Nanobody design against Haemophilus influenzae DNA polymerase III subunit psi

The nanobody covered a helical surface on DNA polymerase III subunit psi from Haemophilus influenzae, where a tryptophan and several other hydrophobic side chains lay among charged and polar ones. All structures here were computed, and every binding verdict is a prediction from the modelled interface, not a measurement.

Target: MNRRDLLLQEMGISQWELYRPEVLQGSVGISVAENIRLITVSDENISSSPLLADVLLSLNLKKENCLCLNYDQIQHMECKQPIRYWLLSENSDQIDRTLPFCKQAEQVYRSPSWQQFQSNHQAKRALWQQIQQP

Starting nanobody: QVQLVESGGGLVQPGGSLRLSCAASGFDFNLFGMNWVRQPPGKGLEWVSDILNDNGDTTYVDSVEGRFTIIRDNDKKMVYLQMTSLKTEDTAVYYCAKDNKYSFLGRSIHEGQGTQVTVSS

The two are predicted to dock like this:
Amino acid sequence: MNRRDLLLQEMGISQWELYRPEVLQGSVGISVAENIRLITVSDENISSSPLLADVLLSLNLKKENCLCLNYDQIQHMECKQPIRYWLLSENSDQIDRTLPFCKQAEQVYRSPSWQQFQSNHQAKRALWQQIQQP
Amino acid sequence: QVQLVESGGGLVQPGGSLRLSCAASGFDFNLFGMNWVRQPPGKGLEWVSDILNDNGDTTYVDSVEGRFTIIRDNDKKMVYLQMTSLKTEDTAVYYCAKDNKYSFLGRSIHEGQGTQVTVSS
């Protein structure tokens, strides 16, 4: 560790190295537990909803198989197993920009925002149709 | 209070036909999509079919596509499931379910007691 790194560490700046381009290229993402089979991506908190539990049931999954992330968090994850991703947003550009971060994707599902999904039967039908596609 | 009353089940041989009925009351029927779901012996609820309230579009699970037809009558507040070419794996209690924000296509919430369909040779 050189003198510059020691000074940055003493100032608490070393925890900010993840924002430097050269450090980000070598950074290790947060490892996703092996039992996770579905990752949801939403800026709304959906983890406690009975509706999410029903969607998991339709995938033959339980709550412990699901990890709920927001659109910032998915950019920093790593996984080794195949994962299904469910992206919820009113902004199709946000979904498209997120696709490169869906690592080991077995399938990617798209829906409107969680708020819209909850009250929109057509959105639920559209998700079901995506689930049924090979 | 939402009430859904299913009827029309019974014992039928493989290849047979049945028509299930669902009488709805206690809500504005025309505002909601409706589902058929089923519970096979010893298993959880499985979504079977839906029908939209606005344009009458229908969707089916792959295993019943081409064999089952869902129909709604908004004037009588009825939903039907016409089943043909029945198979032993269609044996289940069948429920109709109103769309709501707490469930995905009726998979966990149903208001009626259901109607038993048994397909056996």

Numbering is sequential along each chain, not by an antibody scheme. In the starting design, which served as the first lead, binder Phe104 in CDR3 sat against target Val55, Phe117, Leu127 and Trp128, among others. Binder Asp50 and Asp99 formed salt bridges with target Arg125 and Lys124, respectively.

1. N100Y and S108K replaced an asparagine whose backbone hydrogen-bonded to target Lys124 and a serine that bonded to target Asp54. Under these changes, predicted binding was far worse. No reliable pose emerged, perhaps because the loop could not accommodate the larger side chains.

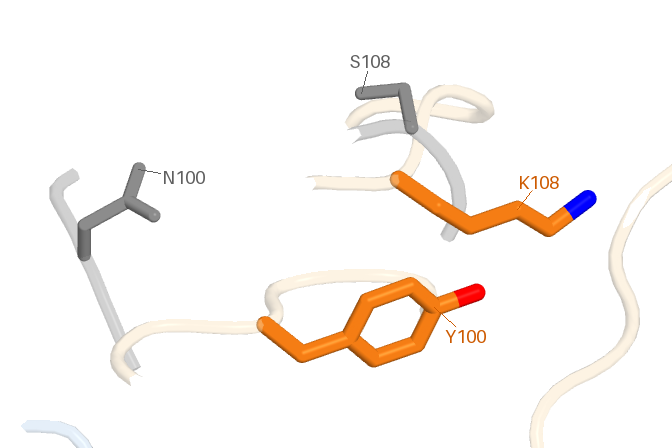
N100Y and S108K, with old side chains gray and new ones orange; target residues, blue elsewhere, are too distant to appear. The close-ups each come from a single predicted structure, whose polar contacts are dashed; the text counts only contacts that most of the models share.

2. S103Q and F104Q changed a serine with a backbone bond to target Lys124 and the phenylalanine on the hydrophobic patch. This variant was expected to bind far less avidly than the current lead. Its position was uncertain; losing the ring was a plausible cause, though not tested alone.

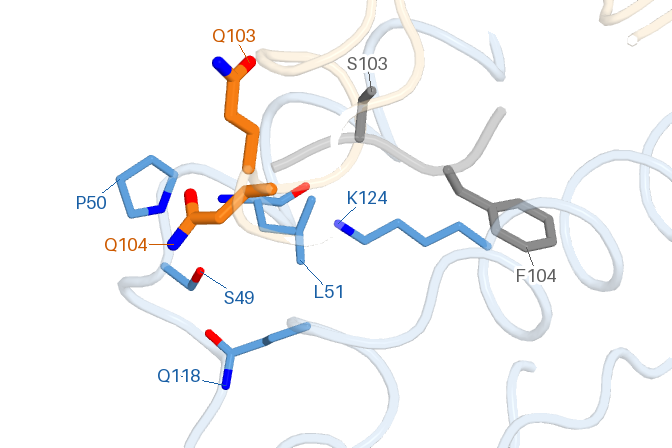
S103Q and F104Q with target Ser49, Pro50, Leu51, Gln118 and Lys124.

3. D54T, N100H and F104Y altered binder Asp54, which had no steady contact, the asparagine bonded to target Lys124, and the same phenylalanine. The computed binding call was a large loss. No dependable complex resulted. A hydroxyl may suit the hydrophobic patch poorly, but the other changes could have contributed.

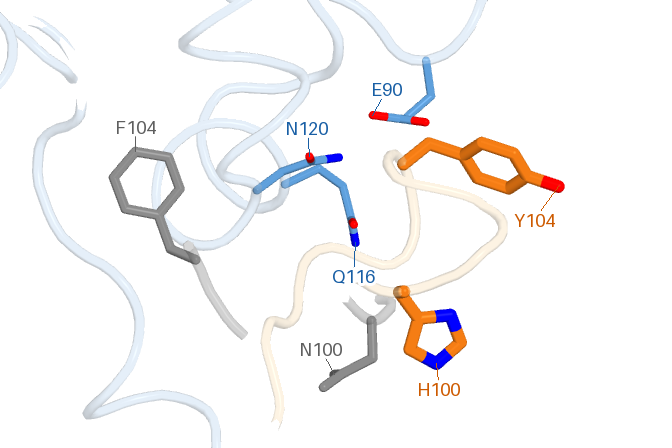
F104Y and N100H with target Glu90, Gln116 and Asn120.

4. S103I and R107F replaced the serine bonded to target Lys124 and an arginine that contacted target Ser58 and bonded to the Leu57 backbone. With this pair, modelled binding was much weaker. The pose was unresolved, and a branched residue at binder position 103 may have strained the loop.

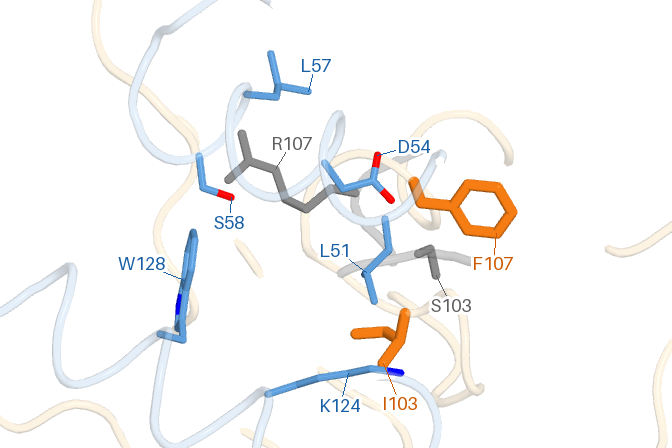
S103I and R107F with target Leu51, Asp54, Leu57, Ser58, Lys124 and Trp128.

5. T59W and D99H changed a threonine bonded to target Arg125 and an aspartate that engaged target His121 and Lys124. In the prediction, this binder probably bound less avidly than the current lead. The pose shifted: binder Trp59 lay against target His121 and Gln122, while binder His99 only grazed that histidine. Lost salt bridges from binder positions 50 and 99 may have outweighed new framework packing on target Trp128.

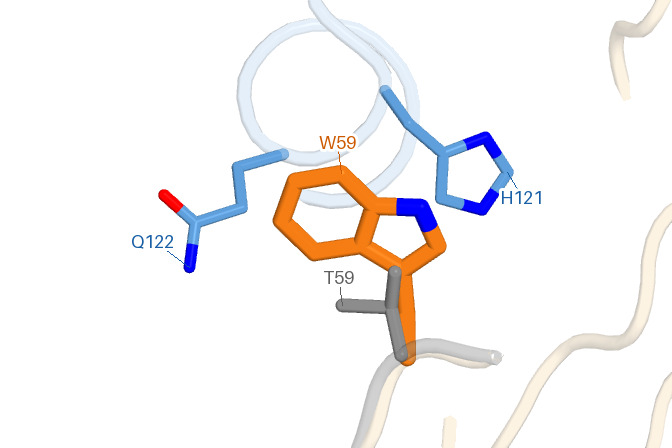
T59W with target His121 and Gln122.

6. T58E and L105W replaced a threonine that brushed target Arg125 and a leucine resting on target Lys124 and Trp128. The predicted result was a large loss. The binder could not be placed reliably, possibly because tryptophan was too bulky beside binder Phe104.

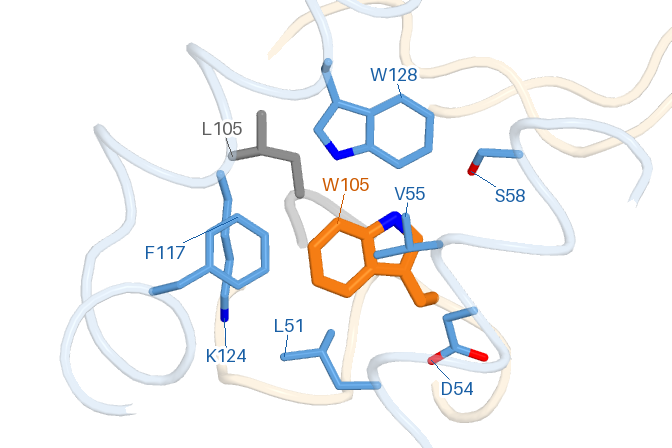
L105W with target residues including Asp54, Phe117, Lys124 and Trp128.

7. D54E and K101Q changed the noncontacting binder Asp54 and a lysine lying against target Gln118. Under these changes, predicted binding was essentially unaffected, and neither was kept. Binder Glu54 stayed free, while binder Gln101 made a backbone bond to target Lys124. Gains and losses elsewhere apparently cancelled.

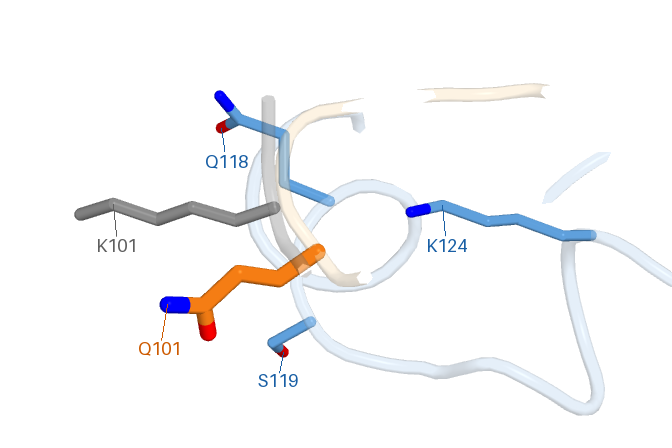
K101Q with target Gln118, Ser119 and Lys124.

8. K101E and R107G removed the lysine at target Gln118 and the arginine at target Leu57 and Ser58. This binder was expected to hold far less tightly than the current lead. With no trustworthy pose, contacts could not say whether the charge shift or a looser loop mattered.

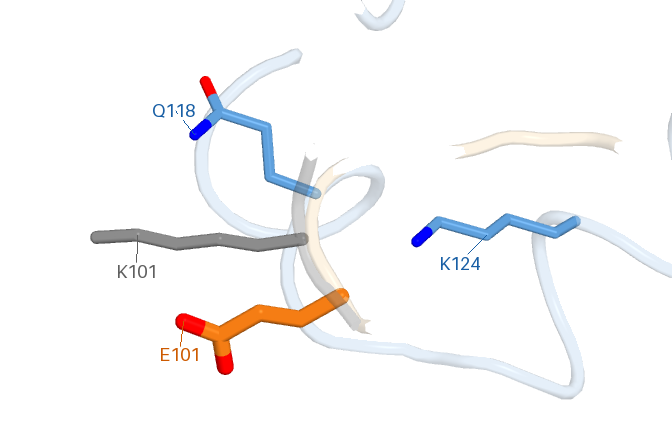
K101E with target Gln118 and Lys124.

9. N100S and S103G shrank two residues whose backbones bonded to target Lys124. The computed call was a large gain, making this the current lead. In a shifted pose, binder Ser100 bonded to target Asp54, and the binder Gly103 backbone to target Arg125. Binder Asn35 also reached that arginine, while binder Val37 and Leu45 met target Trp128. The smaller residues may jointly have let the framework settle against the helix.

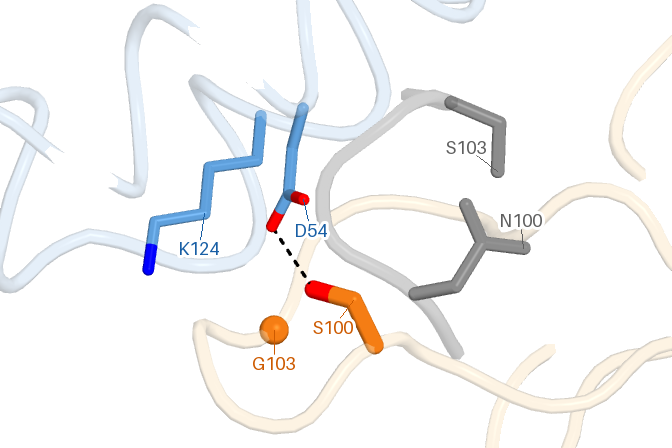
N100S and S103G with target Asp54 and Lys124.

10. L52Q and L105V replaced leucines touching target His121 and Trp128, respectively. With both, modelled binding was about the same, and the current lead stayed. Binder Gln52 hydrogen-bonded to the histidine, and binder Val105 touched target Arg125 and Trp128, suggesting some tolerance at both positions.

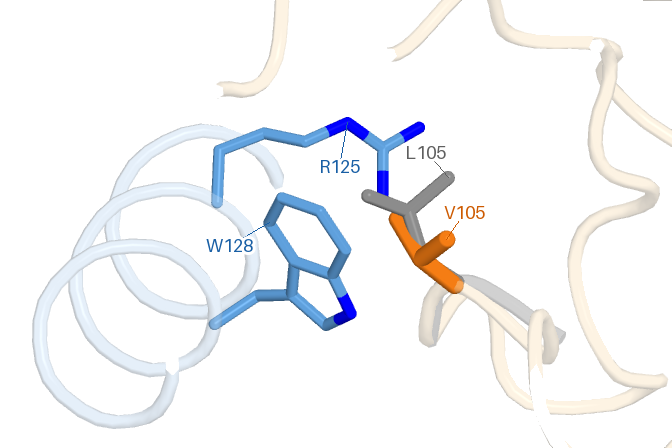
L105V with target Arg125 and Trp128.

11. Y102F and G106A changed a tyrosine that covered target Pro50 and Leu51, with a backbone bond to Lys124, and a glycine lacking steady contacts. This binder was predicted to bind more avidly and became the current lead. Binder Phe102 kept the tyrosine's contacts, binder Ala106 nestled against target Asp54 and Leu57, and binder Leu105 gained a backbone bond to target Trp128. The added methyl may have filled a gap, although neither change was isolated.

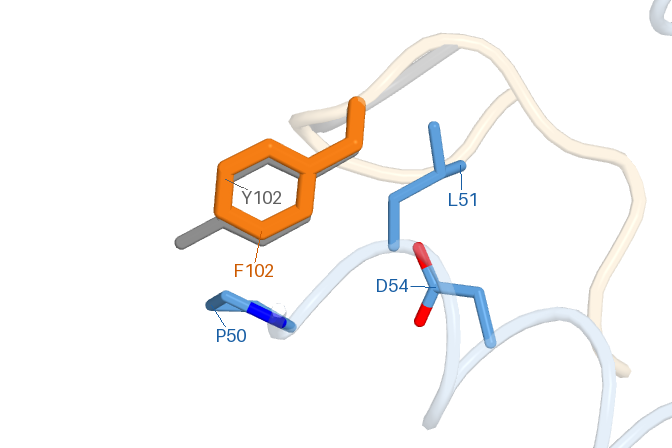
Y102F with target Pro50, Leu51 and Asp54.

12. S100N and R107G replaced the serine bonded to target Asp54 and an arginine that now only skimmed target Leu57. The predicted call was a loss. Binder Asn100 touched the aspartate without the hydrogen bond, binder Gly107 made no steady contact, and binder Ala106 lost its packing. Either change could have unsettled the loop.

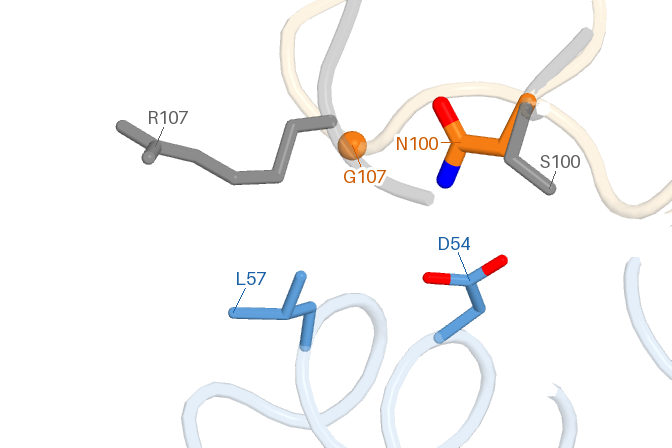
S100N and R107G with target Asp54 and Leu57.

13. N53K, D57E and I109P changed two residues without steady contacts and an isoleucine against target Trp128. Under these changes, predicted binding was slightly better, and all three were carried forward. Binder Pro109 still met the tryptophan, while binder Lys53 and Glu57 remained free. The contacts did not explain the gain, though proline might have stiffened the loop.

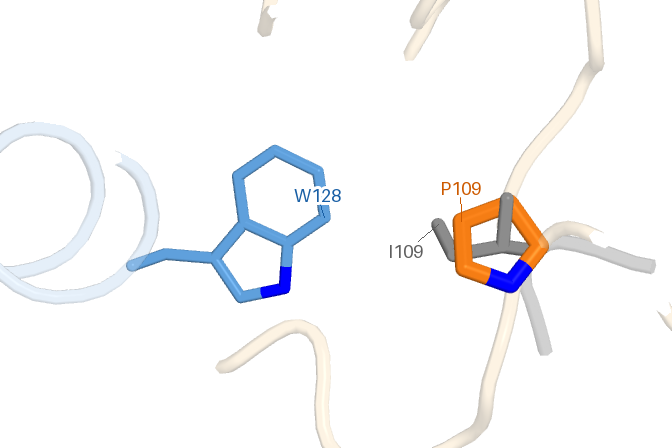
I109P with target Trp128.

14. F102V and P109Y replaced the ring over target Pro50 and Leu51 and the proline on target Trp128. This variant was expected to bind far less avidly than the current lead. Both new residues kept those partners, but binder Phe104 lost target Phe117 and binder Ala106 lost target Asp54. Despite some new contacts, the loop between the changes seemed to fit less well.

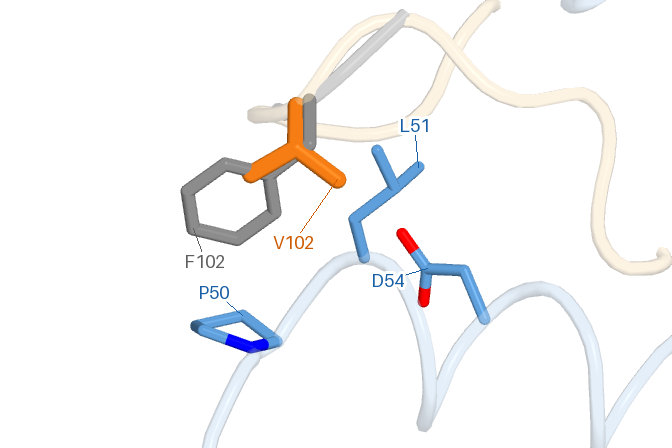
F102V with target Pro50, Leu51 and Asp54.

15. D99Q and L105I changed an aspartate now salt-bridged to target Arg125 and the leucine on target Trp128. The computed call was no real change, so neither was kept. Binder Ile105 preserved the leucine's contacts, while binder Gln99 hardly reached target His121. Binder Thr59 switched its bond from that histidine to target Arg125, perhaps offsetting the lost salt bridge.

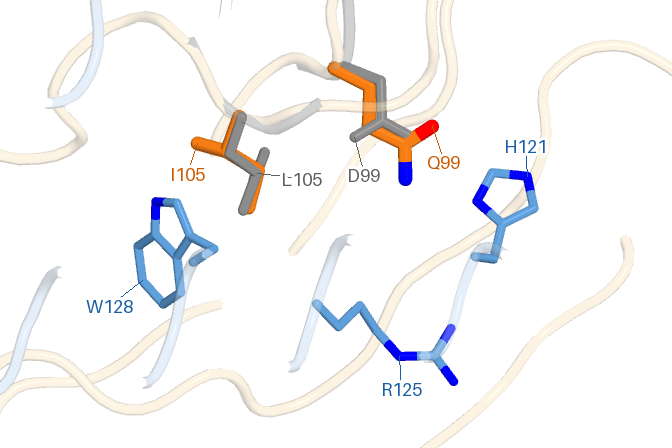
D99Q and L105I with target His121, Arg125 and Trp128.

16. S100N, G103S and A106G reverted the serine bonded to target Asp54, the glycine bonded to target Arg125, and the alanine contacting target Asp54, Leu57 and Ser58. With these reversions, predicted binding was far worse. No convincing pose remained, suggesting that the loop's fit depended on at least one of the replaced residues.

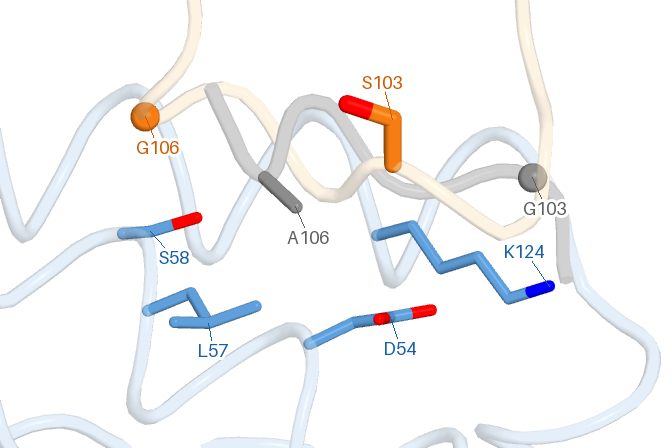
G103S and A106G with target Asp54, Leu57, Ser58 and Lys124.

17. K101S, G103S and A106G changed a lysine now without steady contacts, plus the same glycine at target Arg125 and alanine at target Asp54, Leu57 and Ser58. This binder was predicted to bind far less avidly than the current lead. Its placement was uncertain even with binder Ser100 retained, which pointed to the two shared reversions without separating them.

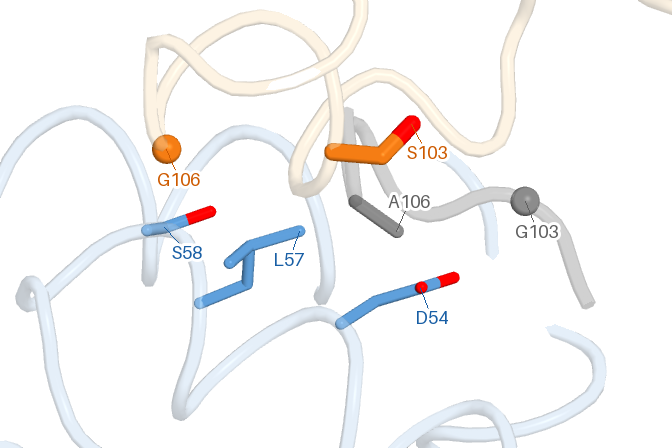
G103S and A106G with target Asp54, Leu57 and Ser58.

The best design was variant 13, carrying N53K, D57E, N100S, Y102F, S103G, G106A and I109P. It was predicted to bind far better than the start, with a confidently modelled interface.

Final nanobody: QVQLVESGGGLVQPGGSLRLSCAASGFDFNLFGMNWVRQPPGKGLEWVSDILKDNGETTYVDSVEGRFTIIRDNDKKMVYLQMTSLKTEDTAVYYCAKDSKFGFLARSPHEGQGTQVTVSS

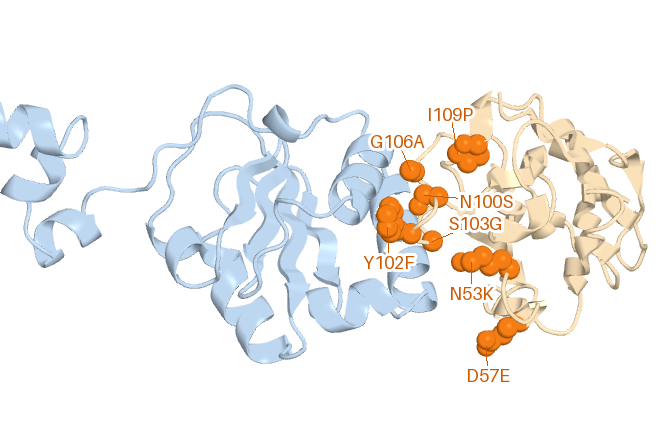
The final complex, with the target pale blue, the binder pale orange and changed side chains as orange spheres.

The predictions favored a binder that surrounded target Trp128 with hydrophobic side chains, here binder Val37, Leu45, Trp47, Phe104, Leu105 and Pro109. Target Arg125 took polar or acidic partners, namely binder Asn35, Asp50 and Asp99, although the last appeared replaceable. In the binder's CDR3, the favored combination was phenylalanine at 102 and 104 for the hydrophobic surfaces, serine at 100 to bond with target Asp54, glycine at 103, alanine at 106, and a modest aliphatic residue at 105.

The predictions argued against a polar residue at binder position 104, larger residues at 100 or 103, tryptophan at 105, glycine at 106, and valine at 102 paired with tyrosine at 109. All were tried alongside other changes, so each caution remains an inference.